# Fitting a minibinder to a TetR family regulator

How do you cover a helical surface where greasy side chains lie among charged ones? Burying nonpolar atoms is favorable, but a charge stripped of water needs a partner. A 69-residue minibinder faces this problem on a putative TetR family transcriptional regulator from Paenibacillaceae.

Target: MRLARLTELAKETPVRSFEDFKKLVMNELMELVDQNPLYVKLESMRTAVFEKNVDAETMLNQKINLYQLMTELVAIICDSQAVTPEDVMEILQAEASIITGCKLSATLPAEVIEIIEQNGLDGLQRDFKEDVWKTMNCYLDGYYKNHIVVRKTGP

Starting binder: EESVDELIDYLYDEADSEEEVIEALQKIFKFIKEHDVDFSEEEKKRLKKLFKDLKDSDWVFVIVEKYFN

Predicted starting complex, target first:
Amino acid sequence: MRLARLTELAKETPVRSFEDFKKLVMNELMELVDQNPLYVKLESMRTAVFEKNVDAETMLNQKINLYQLMTELVAIICDSQAVTPEDVMEILQAEASIITGCKLSATLPAEVIEIIEQNGLDGLQRDFKEDVWKTMNCYLDGYYKNHIVVRKTGP
Amino acid sequence: EESVDELIDYLYDEADSEEEVIEALQKIFKFIKEHDVDFSEEEKKRLKKLFKDLKDSDWVFVIVEKYFN
Repeated sequence: MRLARLTELAKETPVRSFEDFKKLVMNELMELVDQNPLYVKLESMRTAVFEKNVDAETMLNQKINLYQLMTELVAIICDSQAVTPEDVMEILQAEASIITGCKLSATLPAEVIEIIEQNGLDGLQRDFKEDVWKTMNCYLDGYYKNHIVVRKTGP
Repeated sequence: EESVDELIDYLYDEADSEEEVIEALQKIFKFIKEHDVDFSEEEKKRLKKLFKDLKDSDWVFVIVEKYFN
């Protein structure tokens, strides 16, 4: 989760519309997946073993820190009221799921890749960065239509 | 014996499972701690890049504490 990084970016480029928020999220996401493959690897991993094995004090301190980071981010992003805190939390949760799902779908064992290539089944291989972009872009456009536009035009 | 450069290369390029990534991180931080050393300028650059990449994750704090214990 990259709450501190997003907070600094949002301070530099204020969010005054959903389109501003979409640009902030998409630009940061695509820079991250392009420049930091280690982050993608760490975030896509199942960390239940780590969380279960970290002592209770450390886990509590991490949860408090993440809550504080989210509160700060929301205060900055939602200042203009173009998006709500609920929008931000929902979208960032969906982003995390999209990164993880795209990474898992694009990651195949070498022996499976060899079988696919030998049998001309290249359509089963996924491009991680392309999938992240397409999926997140479509998600944000749908979010706008179903949650933002509806709020403006409904009773 | 593995150099820090080889361990970093393994972490980025070859480690794919949770166990492989954890083991690589443990070896890197053990190497840093034990060698408390004059790293070359190239090694310093590699380590700065690694820490910059780790800092992009807000939960990296939990991983680092687990492996420095």

All structures and binding outcomes here are computed, not measured. Replacements are always in the binder, and the residues they touch are the target's.

## Variant 1

Q: Judge leucine 11 to valine with valine 21 to aspartate. Leu11 touches target Leu38 and Lys41, and Val21 touches Lys41 and Met45. Does predicted binding drop?

A: Yes, steeply, so the start remains the running best. No reliable pose emerges, perhaps because aspartate puts charge against greasy Met45.

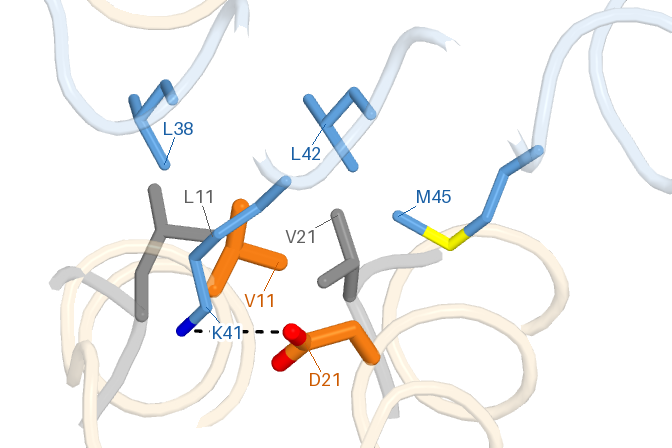
Valine 21 to aspartate and leucine 11 to valine (old side chains gray, new orange), with target Leu38, Lys41 and Met45 (blue). The close-ups each come from a single predicted structure, whose polar contacts are dashed; only those that persist from model to model count as bonds in the text.

## Variant 2

Q: Do serine 57 to valine and lysine 66 to glutamine make the modelled binder stickier? Ser57 hydrogen-bonds to target Glu43, and Lys66 to Asn53's backbone.

A: Yes, it is predicted to be stickier, and both carry forward. Val57 rests on Tyr39 and Leu42, while Gln66 meets Val54 and hydrogen-bonds to Thr58. Added packing at either position may explain the gain.

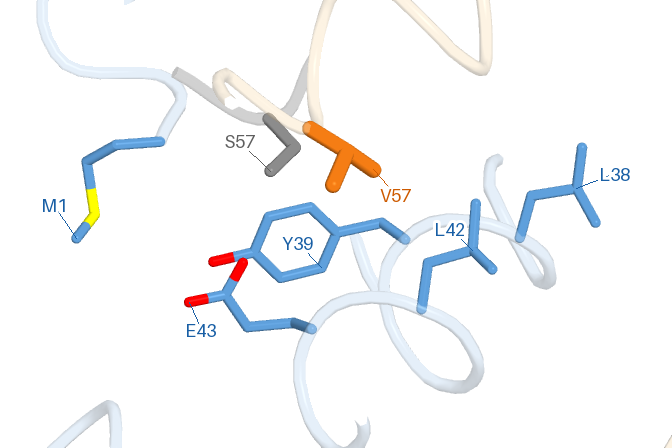
Serine 57 to valine, with target Tyr39, Leu42 and Glu43.

## Variant 3

Q: Should I prioritize glutamate 18 to isoleucine with isoleucine 63 to threonine? Glu18 touches target Ala48 and Val49, and Ile63 covers Val49, Phe50 and Val54.

A: No, predicted binding falls. Ile18 meets Met45 and Ala48, while Thr63 keeps only Val54. Small, polar threonine probably covers this greasy patch poorly.

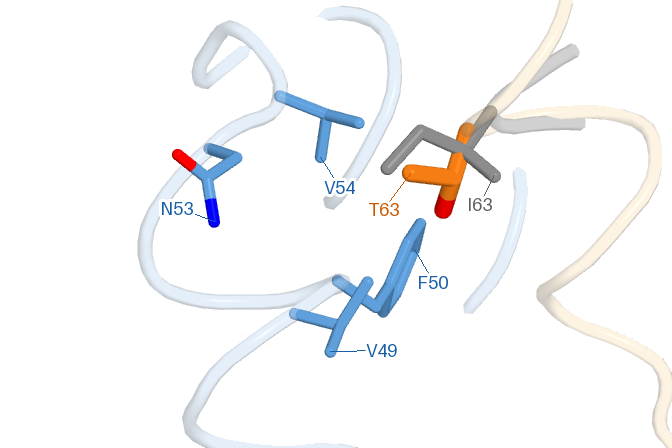
Isoleucine 63 to threonine, with target Val49, Phe50 and Val54.

## Variant 4

Q: Excuse the basic question, but what do aspartate 56 to phenylalanine and isoleucine 63 to valine do to predicted affinity? Asp56 salt-bridges target Arg5 and hydrogen-bonds to Asn36; Ile63 covers the Phe50 patch.

A: They reduce it. Phe56 lies against Arg2, Arg5 and Leu32, and Val63 reaches only Phe50. The lost salt bridge is a plausible cause.

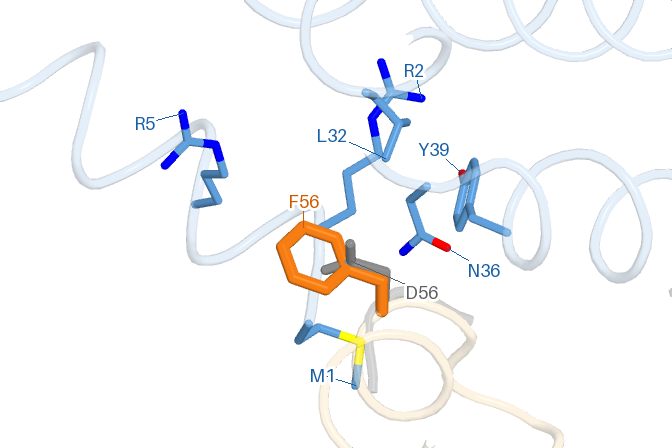
Aspartate 56 to phenylalanine, with target Arg2, Arg5 and Leu32.

## Variant 5

Q: Do tyrosine 12 to tryptophan and glutamate 18 to isoleucine enhance predicted binding? Tyr12 contacts target Pro37, Leu38 and Lys41; Glu18 contacts Ala48 and Val49.

A: No, they greatly reduce it. The binder has no dependable placement, so crowding by tryptophan is only a guess.

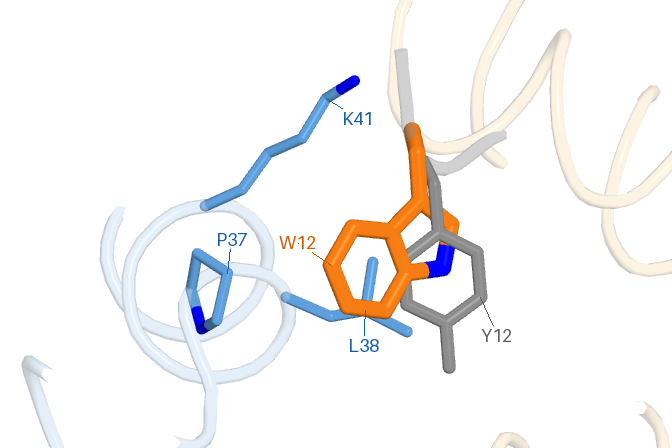
Tyrosine 12 to tryptophan, with target Pro37, Leu38 and Lys41.

## Variant 6

Q: Could you assess aspartate 53 to leucine with aspartate 58 to methionine: better or worse? Asp53 contacts target Asn36 and Leu38. Asp58, though near Glu43, salt-bridges Arg46 and hydrogen-bonds to Gln62.

A: A far worse predicted binder. No convincing complex forms, possibly because methionine cannot balance Arg46's charge.

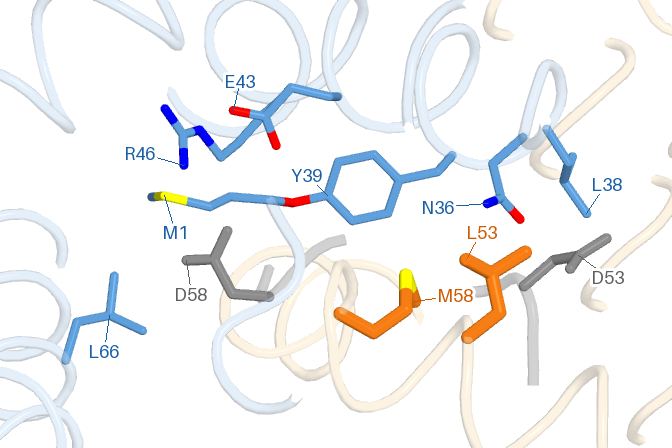
Aspartate 53 to leucine and aspartate 58 to methionine, with target Asn36, Leu38 and Arg46.

## Variant 7

Q: Judge isoleucine 22 to arginine with aspartate 56 to leucine. Ile22 sits on target Val49, and Asp56 pairs with Arg5. Does computed binding drop?

A: Yes, it drops. Arg22 only grazes Val49 and Asn53. Leu56 meets Tyr39 and Arg2's backbone but forms no salt bridge. Either loss could be responsible.

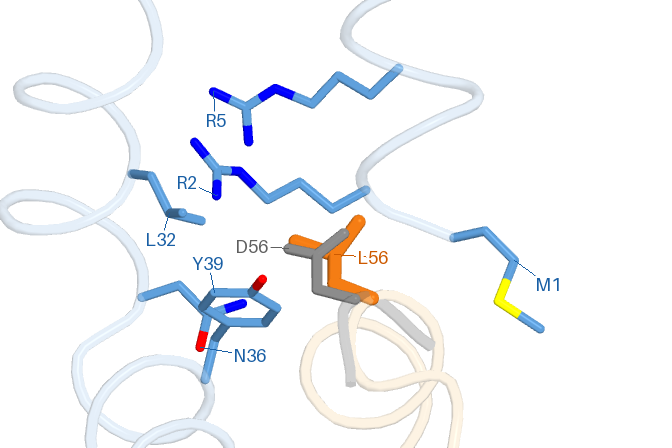
Aspartate 56 to leucine, with target Arg2, Arg5 and Tyr39.

## Variant 8

Q: Do aspartate 56 to glutamate and valine 62 to isoleucine make the modelled binder stickier? Asp56 contacts target Met1, Arg5, Leu32 and Asn36; Val62 touches Phe50.

A: Yes, stickier by prediction, and this becomes the running best. Glu56 keeps the Arg5 salt bridge, trading its other partners for Arg2 and Tyr39, while Ile62 adds Gln62. Longer reach with unchanged chemistry may be what helps.

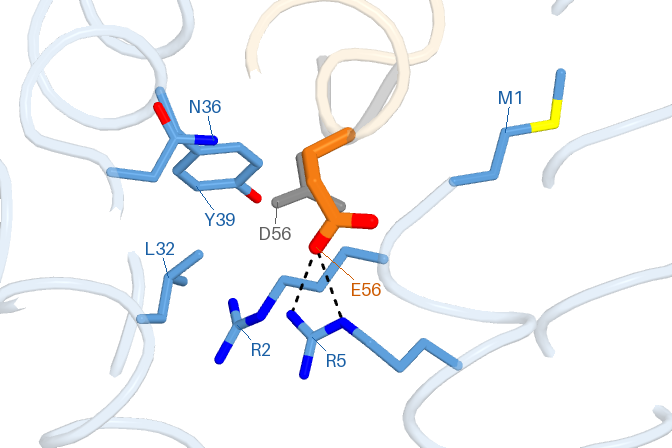
Aspartate 56 to glutamate, with target Arg2, Arg5 and Tyr39.

## Variant 9

Q: Should I prioritize leucine 50 to glutamate with tyrosine 67 to phenylalanine? Leu50 merely brushes target Leu38, as Tyr67 does Asn53.

A: No, predicted binding falls sharply, and the pose is uncertain. Such light contacts do not explain this, though glutamate might disturb the binder's own fold.

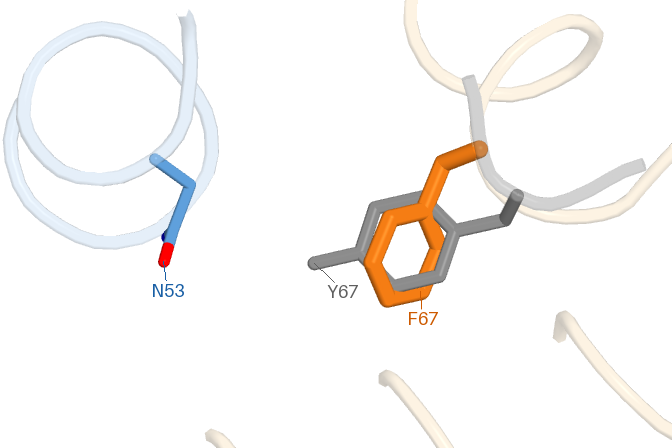
Tyrosine 67 to phenylalanine, laid onto the earlier design's pose, with target Asn53.

## Variant 10

Q: What do glutamate 14 to aspartate and aspartate 58 to methionine do to expected affinity? Glu14 skims target Lys41; Asp58 engages Arg46, Gln62 and Leu66.

A: They reduce it greatly. Asp14 has no lasting contact, and Met58 just grazes Gln62. Losing the Arg46 salt bridge again looks costly.

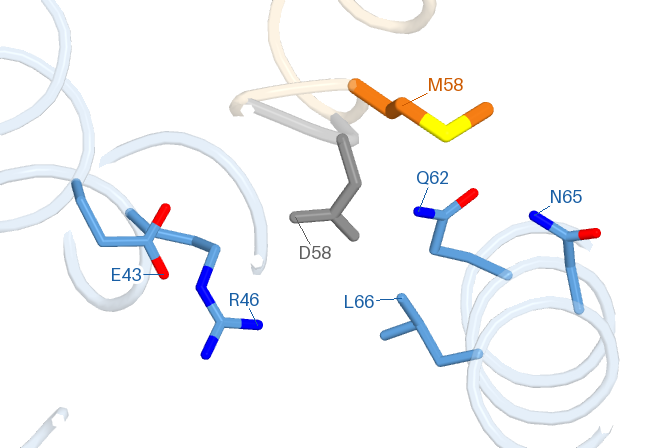
Aspartate 58 to methionine, with target Arg46, Gln62 and Leu66.

## Variant 11

Q: Do aspartate 53 to glutamate and valine 60 to isoleucine enhance predicted binding? Asp53 contacts target Asn36, and Val60 scarcely reaches Leu42.

A: No, they reduce it. Glu53 keeps Asn36 and adds Leu38, and Ile60 settles against Leu42, so the contacts leave the decline unexplained.

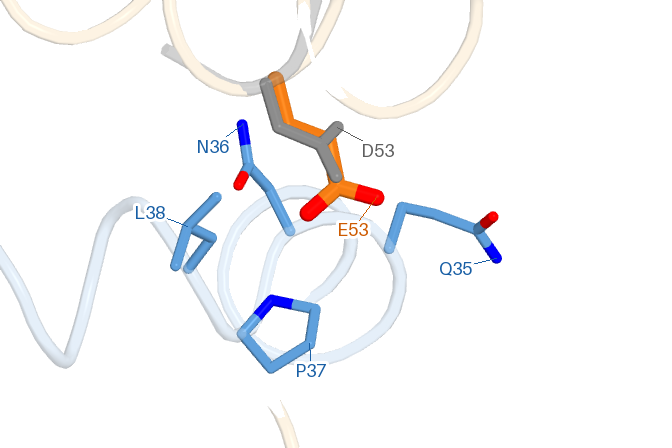
Aspartate 53 to glutamate, with target Asn36 and Leu38.

## Variant 12

Q: Would you assess aspartate 58 to glutamine with valine 60 to methionine: better or worse? Asp58 pairs with target Arg46, and Val60 brushes Leu42.

A: A much worse predicted binder, with no trustworthy pose. Polarity without charge may be insufficient at 58, although Met60 could also interfere.

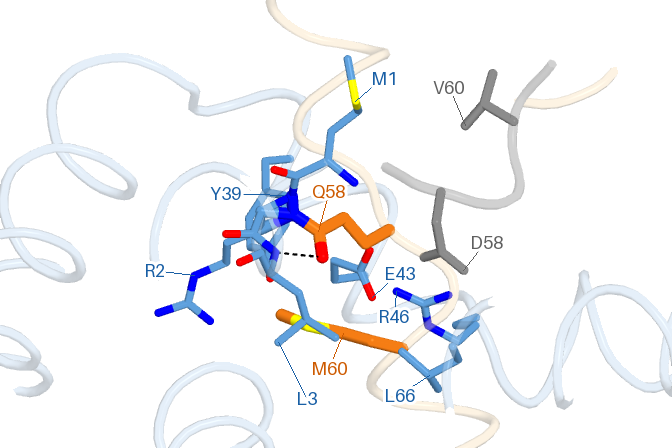
Aspartate 58 to glutamine and valine 60 to methionine, with target Glu43, Arg46 and Leu66.

## Variant 13

Q: Judge alanine 15 to glutamine with valine 21 to tyrosine. Ala15's backbone hydrogen-bonds to target Lys41, and Val21 touches Met45. Does modelled binding drop?

A: Yes, severely. Tyr21 spreads over Lys41, Leu42 and Met45, while binder Gln15 and Tyr12 lose their backbone bonds to Lys41. The bulky ring may displace that lysine.

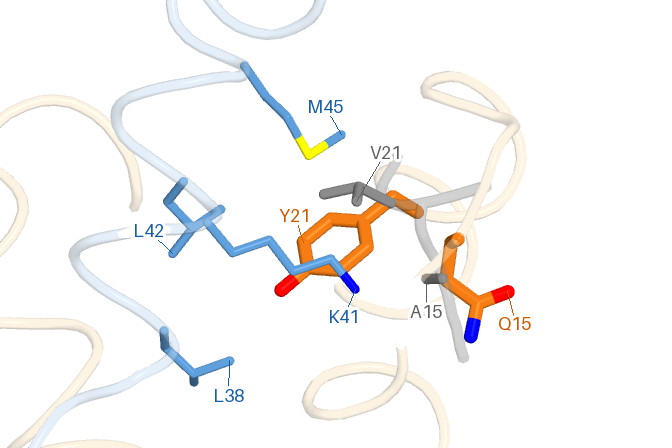
Valine 21 to tyrosine and alanine 15 to glutamine, with target Lys41, Leu42 and Met45.

## Variant 14

Q: Do tyrosine 12 to phenylalanine and glutamate 56 to glutamine make the modelled binder stickier? Tyr12 contacts target Leu38 and Lys41; Glu56 salt-bridges Arg5 and touches Arg2 and Tyr39.

A: No, it is predicted to be far less sticky. Phe12 keeps both contacts, but Gln56 only hydrogen-bonds to Asn36, suggesting that the missing charge matters.

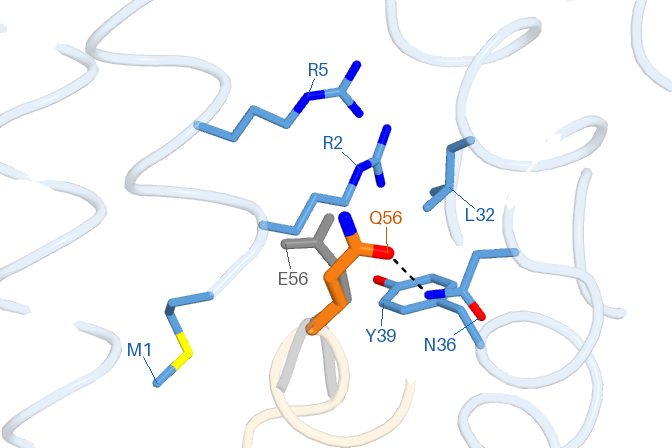
Glutamate 56 to glutamine, with target Arg5, Asn36 and Tyr39.

## Variant 15

Q: Should I prioritize lysine 49 to leucine with aspartate 53 to tyrosine? Lys49 hydrogen-bonds to target Gln35's backbone, and Asp53 contacts Asn36.

A: No, expected binding falls. Tyr53 adds Pro37, but Leu49 finds no steady partner and binder Leu54 leaves Leu38. These losses may outweigh the gain.

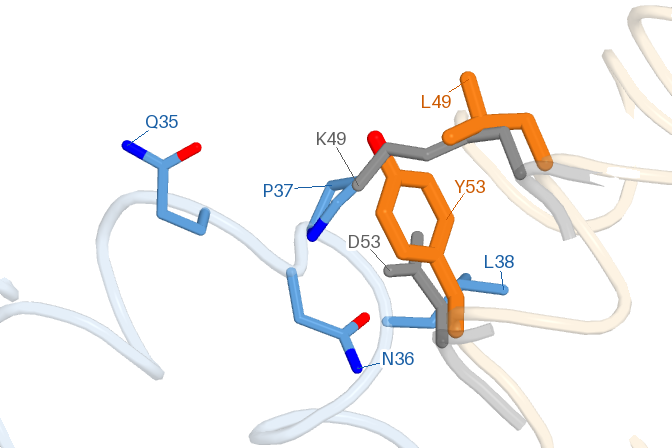
Aspartate 53 to tyrosine and lysine 49 to leucine, with target Gln35, Asn36 and Pro37.

## Variant 16

Q: What do glutamate 18 to proline and lysine 55 to aspartate do to predicted affinity? Glu18 touches target Ala48 and Val49, and Lys55 shares a backbone hydrogen bond with Met1.

A: They raise it, and both join the running best. Pro18 keeps Ala48, and Asp55 adds a hydrogen bond to Met1's backbone. Aspartate may suit the target's positive amino terminus, while proline may steady the start of its helix.

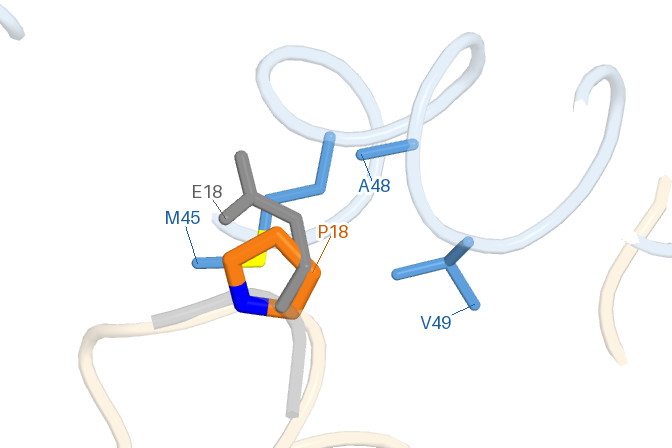
Glutamate 18 to proline, with target Met45, Ala48 and Val49.

## What this target wants

Variant 16 is the overall best, predicted to bind far better than the start. It carries Pro18, Asp55, Glu56, Val57, Ile62 and Gln66.

Final binder: EESVDELIDYLYDEADSPEEVIEALQKIFKFIKEHDVDFSEEEKKRLKKLFKDLDEVDWVFIIVEQYFN

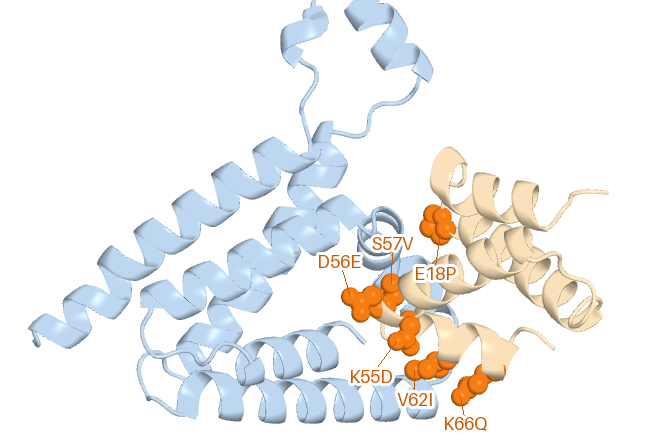
The final complex, target pale blue and binder pale orange, with side chains that differ from the start as orange spheres.

Because replacements come in pairs, each position's preference is an inference. The predictions favor acids at binder positions 56 and 58, facing target Arg5 and Arg46, and perhaps at 55 beside Met1. They favor nonpolar side chains at binder 57, 59, 62 and 63, including the unchanged Trp59, over target Tyr39, Leu42, Val49, Phe50 and Val54.

Around these, the favored design hydrogen-bonds through binder Gln66 to target Thr58, and through the backbone of binder Leu11, Tyr12 and Ala15 to target Lys41. The predictions argue against neutralizing 56 or 58, shrinking Ile63, enlarging Asp53, or putting charge or bulk in place of Val21.